# Substitutions in a minibinder against mouse C-type lectin domain family 4 member K

Target, C-type lectin domain family 4 member K from Mus musculus: MAGILEMVARGWKYFSGNFYYFSRTPKTWYSAEQFCISRKAHLTSVSSESEQKFLYKAADGIPHWIGLTKAGSEGDWYWVDQTSFNKEQSRRFWIPGEPNNAGNNEHCANIRVSALKSWNDGPCDNTFLFICKRPYVQTTEGTWSHPQFEK

Starting minibinder: SDDDEDEIEEMQEELRILVILLKELEKVKRRRAASGSSSSESSEILEEIIAALKENIQIIKELLAELQQ

Backbone model:
Amino acid sequence: MAGILEMVARGWKYFSGNFYYFSRTPKTWYSAEQFCISRKAHLTSVSSESEQKFLYKAADGIPHWIGLTKAGSEGDWYWVDQTSFNKEQSRRFWIPGEPNNAGNNEHCANIRVSALKSWNDGPCDNTFLFICKRPYVQTTEGTWSHPQFEK
Amino acid sequence: SDDDEDEIEEMQEELRILVILLKELEKVKRRRAASGSSSSESSEILEEIIAALKENIQIIKELLAELQQ
Repeated sequence: MAGILEMVARGWKYFSGNFYYFSRTPKTWYSAEQFCISRKAHLTSVSSESEQKFLYKAADGIPHWIGLTKAGSEGDWYWVDQTSFNKEQSRRFWIPGEPNNAGNNEHCANIRVSALKSWNDGPCDNTFLFICKRPYVQTTEGTWSHPQFEK
Repeated sequence: SDDDEDEIEEMQEELRILVILLKELEKVKRRRAASGSSSSESSEILEEIIAALKENIQIIKELLAELQQ
């Protein structure tokens, strides 16, 4: 529990064993990923419907980069954090008609709206807010202590 | 459905965890108010953390309410 309060104090949200940082400053997809890496994280993957719901609810209708990208127009989509990407199971998360690869240059994905079907592909050089994800690693210590909150 | 029940349980567990943490922080806040022994910087930090935790909790509450409709 102490680790959760420390990360919340640093501006991270907690959900289901992971911490999530919702940026306040927009960046290109790659610059966003470099920021996440500097915080020992990656742009977020999505592994479940409950995670998708948490993310789009917290994003509050403002577009946010996620960690989904592909190498060129012919490449497959993959999660930058190396979580396995299931194309068939992920069809439920794309906005109808996406990915459309408009202009043959849309190789990064963002959560665009507050809905289950919320992913849009777009040019990686666009700037959006973004979501970093970092796993919570519990210690074997069971005692919570946070010096700044004790009397 | 069975899938909804699993999501509800997940959201309830997340809510339980975060509410426990909030209750501990609010106890700290009440003790400081009663004793008058806090600085303005310390009080601002505590309020910011409480507000952030409440925001996290509110998201979970909204998702849970939607699942239980």

All structures and binding effects described here were computed, and none has been tested by experiment.

## Contacts along the two binder helices

The first trial, M11L, replaced a methionine in the binder's first helix that lay against target Phe15 and Ser50. The variant was predicted to bind less avidly than the starting design. Leucine kept the contact with Phe15 but lost Ser50, and binder Glu14 also parted from Phe15. The longer, unbranched methionine probably fitted this surface more easily.

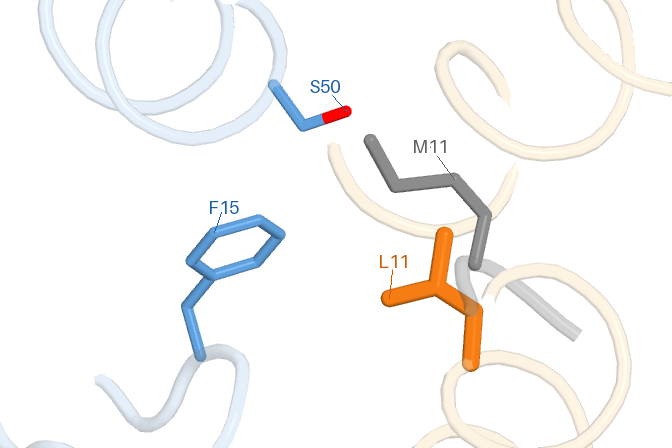
M11L beside target Phe15 and Ser50, with the old side chain in gray, the new one in orange and target residues in blue. The close-ups each come from a single predicted structure, whose polar contacts are dashed; only those that persist from model to model count as bonds in the text.

S35Y changed a first-helix serine that had no stable contact with the target. Predicted binding held roughly steady, and the starting sequence remained the working design. Tyrosine found no lasting partner either, which suggests that this position lay outside the interface.

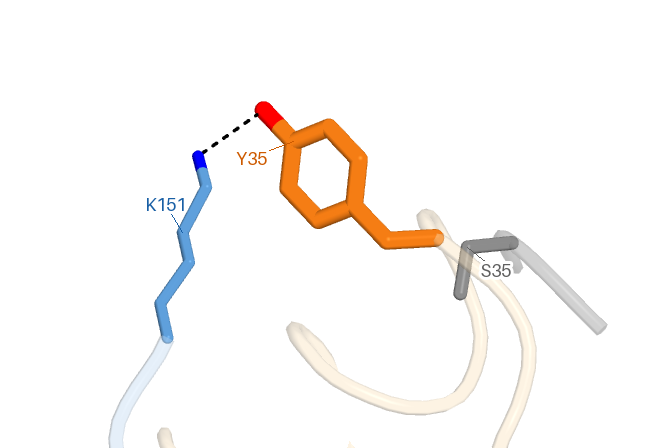
S35Y, shown with target Lys151.

In the second helix, L53Y enlarged a leucine that only grazed target Leu5 and Val8. Against the working design, the substitution was predicted to leave a poorer binder. The ring pressed more fully on both residues, but the binder shifted on the target, and its Glu7 lost a salt bridge to target Lys53. Making room for the ring may have cost more than the closer contact returned.

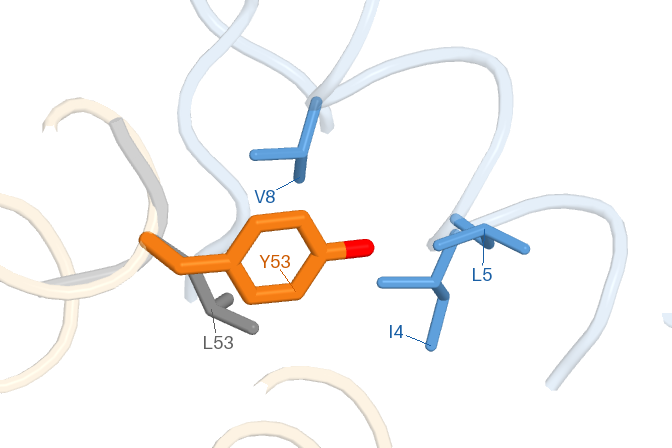
L53Y near target Ile4, Leu5 and Val8.

E10M removed a first-helix glutamate that hydrogen-bonded to target Ser16 and Ser50. This binder was expected to bind about as avidly as the working design, and the substitution was not retained. Methionine rested against Ser16, while binder Glu7 took up a hydrogen bond to Ser50. A long nonpolar side chain could apparently stand in for the acid.

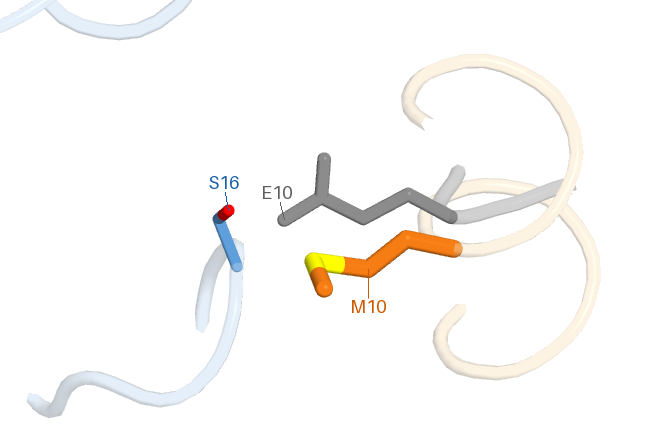
E10M and target Ser16, with the old binder superposed on the new pose.

## The second helix and the patch around target Phe149

I49T put a smaller, polar residue in place of a second-helix isoleucine that touched target Ala9. Predicted binding improved, and the variant became the working design. Threonine kept the Ala9 contact and added target Phe149, which binder Ile45 now touched as well. Because threonine retains isoleucine's branching with less bulk, it may have let this part of the helix settle closer to the target.

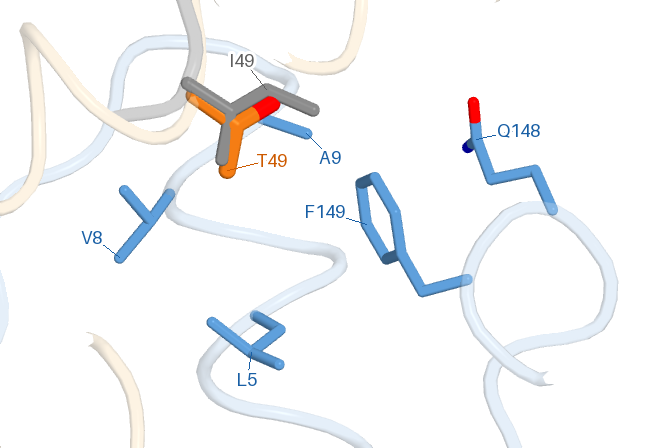
I49T among target Leu5, Val8, Ala9, Gln148 and Phe149.

Farther along that helix, L63Y replaced a leucine seated against target Lys53, Phe54 and Lys57. Relative to the working design, it was predicted to make a much poorer binder. Tyrosine touched target Ser50 and Lys53 but no longer Phe54 or Lys57. The ring was probably too large for the space that leucine had occupied.

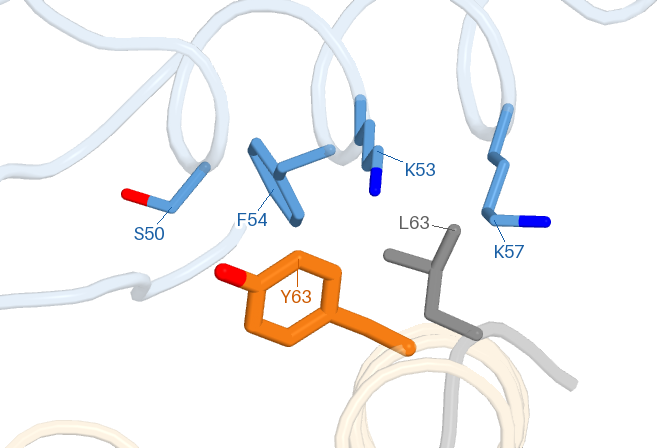
L63Y with target Ser50, Lys53, Phe54 and Lys57.

I59G removed a second-helix side chain that lay among target Lys13, Phe54, Lys57 and Ala58. The glycine variant was expected to hold the target less tightly than the working design. The position lost all stable contact, presumably leaving a hydrophobic surface uncovered. Glycine also tends to destabilize helices, which may have added to the cost.

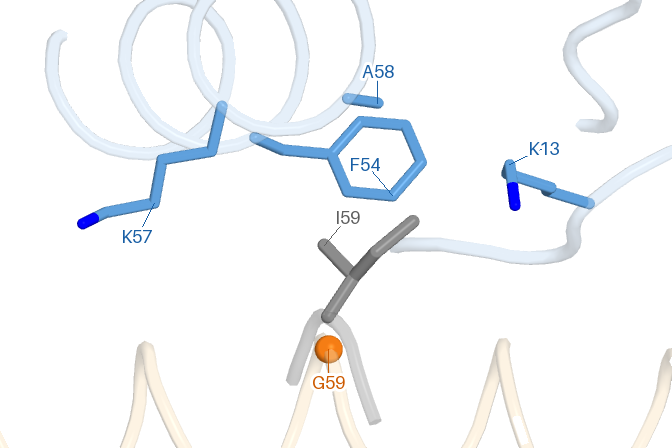
I59G with target Lys13, Phe54, Lys57 and Ala58.

L25Y altered a first-helix leucine in contact with target Leu5 and Phe149. Computed binding deteriorated sharply. Tyrosine still met Phe149 but exchanged Leu5 for target Pro147. The bulky ring probably could not fit between Leu5 and Phe149 as leucine had.

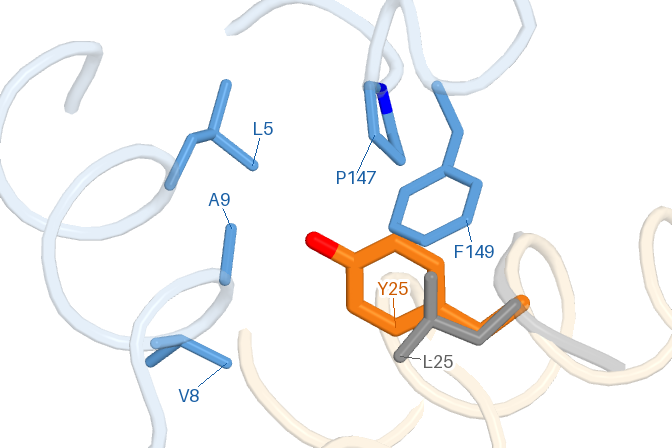
L25Y near target Leu5, Val8, Ala9, Pro147 and Phe149, with the old binder superposed on the new pose.

## The surface around target Phe15, Ser50 and Lys53

M11L was tried again, now alongside Thr49, with binder Met11 still lying against target Phe15 and Ser50. It was predicted to yield a poorer binder than the working design. As before, leucine touched only Phe15. The other contacts lost differed between the two trials, so the fit of the side chain itself seemed the likelier cause.

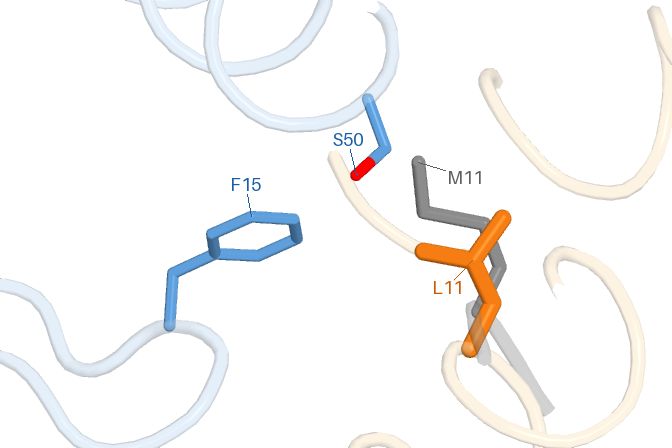
M11L in the Thr49 design, beside target Phe15 and Ser50.

E7Y replaced a first-helix glutamate that formed a salt bridge with target Lys53 but also sat near the like-charged target Glu49. The variant was expected to bind far less avidly than the working design. Tyrosine leaned on target Ser50, and binder Glu10, Glu14 and Leu21 lost contacts with target Ser50, Phe15 and Leu5, respectively. The ring may have disturbed how the whole helix lay. Loss of the salt bridge was unlikely to be the full explanation, since E10M had lost it without a predicted penalty.

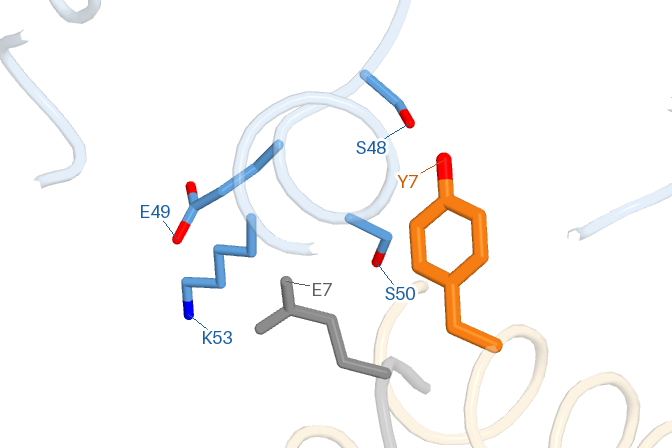
E7Y with target Ser48, Glu49, Ser50 and Lys53.

L63D introduced a negative charge where binder Leu63 met target Lys53, Phe54 and Lys57. Predicted binding fell far below that of the working design. No reliable bound arrangement emerged, so new contacts could not be assigned. Despite the neighboring lysines, the site probably needed a nonpolar group against Phe54 and the hydrocarbon stems of the lysine side chains.

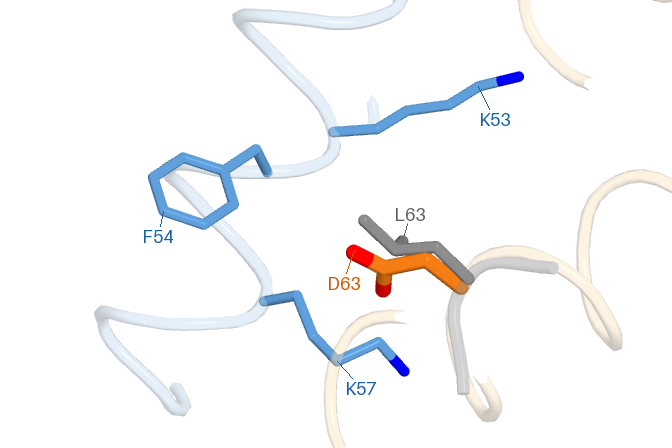
L63D with target Lys53, Phe54 and Lys57, the variant superposed on the earlier design's pose.

E10D kept the charge but shortened the binder glutamate that hydrogen-bonded to target Ser16 and Ser50. Against the working design, it was predicted to give a weaker binder. Aspartate made no persistent contact, and binder Glu14 lost touch with target Phe15. Given the tolerance for methionine, reach seemed to matter more here than charge.

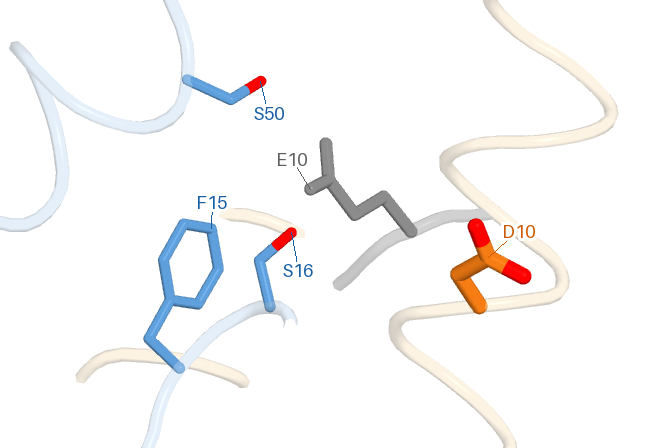
E10D near target Phe15, Ser16 and Ser50.

E10A cut the same serine-binding glutamate back to a methyl group. This variant was expected to bind less avidly than the working design. Alanine likewise had no stable contact, and binder Glu14 again left target Phe15. The result supported the inference that position 10 needed enough length to reach the target's Ser16 loop.

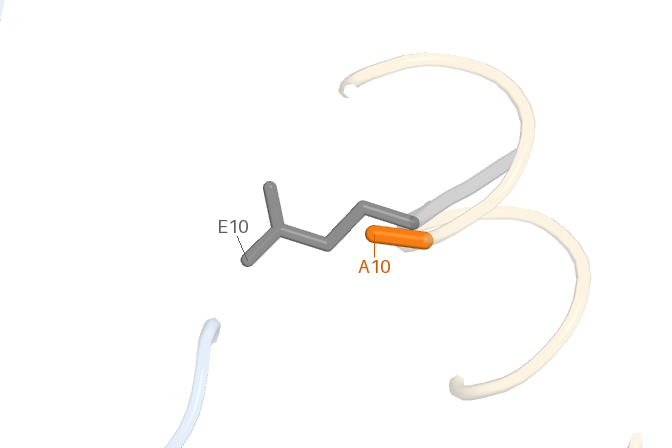
E10A, with the old binder superposed on the new pose and no target residue close enough to be drawn.

## The ends and middle of the interface

I45V trimmed a second-helix isoleucine that touched target Phe149. Modeled binding was essentially unchanged, and the working design kept isoleucine. Valine preserved the contact, so the extra carbon apparently contributed little.

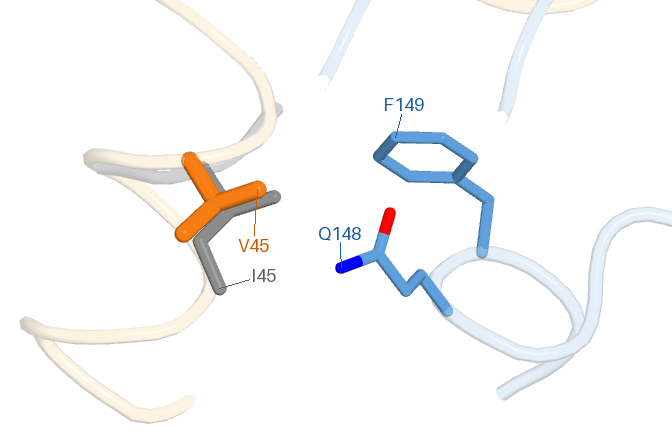
I45V beside target Gln148 and Phe149.

E7R reversed the charge of the binder glutamate lying near target Glu49 and paired with target Lys53. It was predicted to leave a poorer binder than the working design. Arginine formed no lasting contact, even with Glu49, and binder Glu10 and Glu14 lost the same contacts as with E7Y. Repulsion from Lys53 may have contributed, although both substitutions also put a larger side chain at this position.

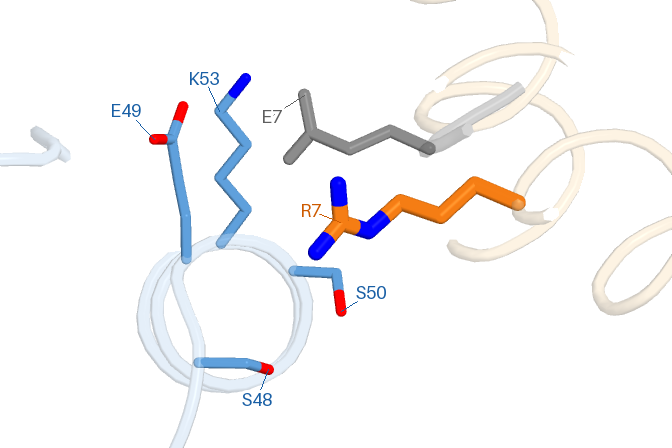
E7R with target Ser48, Glu49, Ser50 and Lys53.

L63V shortened the binder leucine that rested on target Lys53, Phe54 and Lys57. The variant was expected to bind more avidly and became the working design, carrying Thr49 forward. Valine kept those contacts and added target Ser50, while binder Asn56 and Glu62 gained contacts with target Tyr14 and Lys57, respectively. Binder Glu7 traded its salt bridge for a hydrogen bond to Ser50. Unlike tyrosine or aspartate, valine was both compact and nonpolar, which probably allowed a closer fit.

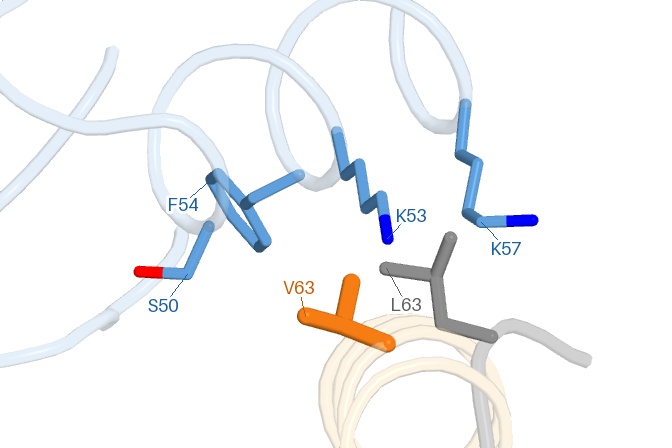
L63V with target Ser50, Lys53, Phe54 and Lys57.

N56Y replaced a second-helix asparagine that touched target Lys13 and Tyr14 and hydrogen-bonded to the Tyr14 backbone. Predicted binding deteriorated greatly relative to the working design. The variant could not be placed on the target with confidence. Tyrosine probably both removed the backbone hydrogen bond and crowded the middle of the interface.

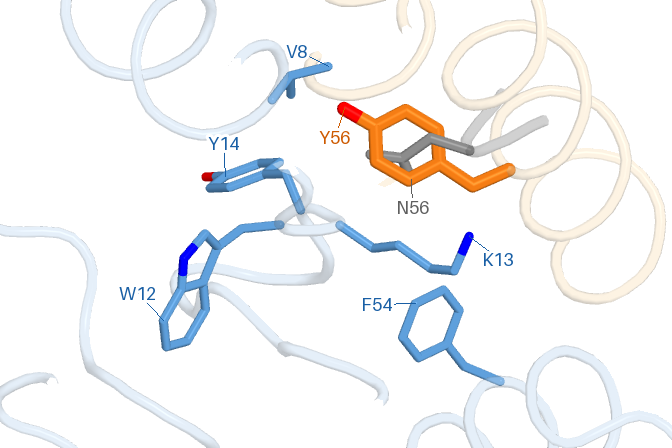
N56Y near target Val8, Trp12, Lys13, Tyr14 and Phe54.

## The resulting interface

The best design carried I49T+L63V. It was predicted to bind better than the starting design, and its interface was modeled with confidence.

Its sequence was: SDDDEDEIEEMQEELRILVILLKELEKVKRRRAASGSSSSESSEILEETIAALKENIQIIKEVLAELQQ

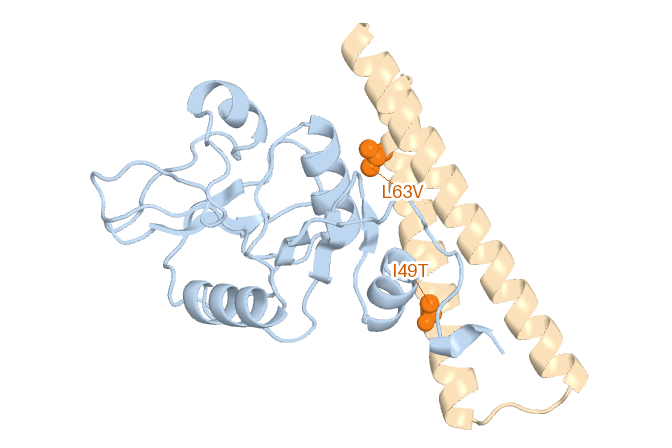
The final complex, with the target in pale blue, the binder in pale orange and the side chains that differ from the start as orange spheres.

The predictions favored closely fitting, mostly aliphatic side chains on the target's hydrophobic surfaces. At one end, binder Leu25 covered target Leu5 and Phe149, supported by a small threonine at 49 and either isoleucine or valine at 45. At the other, binder Ile59 and a compact, nonpolar Val63 lay against target Phe54, while methionine suited position 11 beside target Phe15 better than leucine. Binder Leu18, Leu21 and Ile60 also made nonpolar contacts but were not varied.

Among the polar positions, the predictions favored asparagine at binder position 56, bonded to the target's Tyr14 backbone, and glutamate at 7. Position 10 was best served by a long side chain, glutamate or methionine, although Glu10 had no stable contact in the final model. Binder Glu55 and Glu66, also not varied, formed salt bridges with target lysines.

The changes to avoid were tyrosine at binder positions 7, 25, 53, 56 and 63, aspartate at 63, arginine at 7, glycine at 59 and short side chains at 10. Added bulk within the interface was predicted to weaken binding, whereas both predicted gains came from slightly smaller side chains that kept their existing contacts.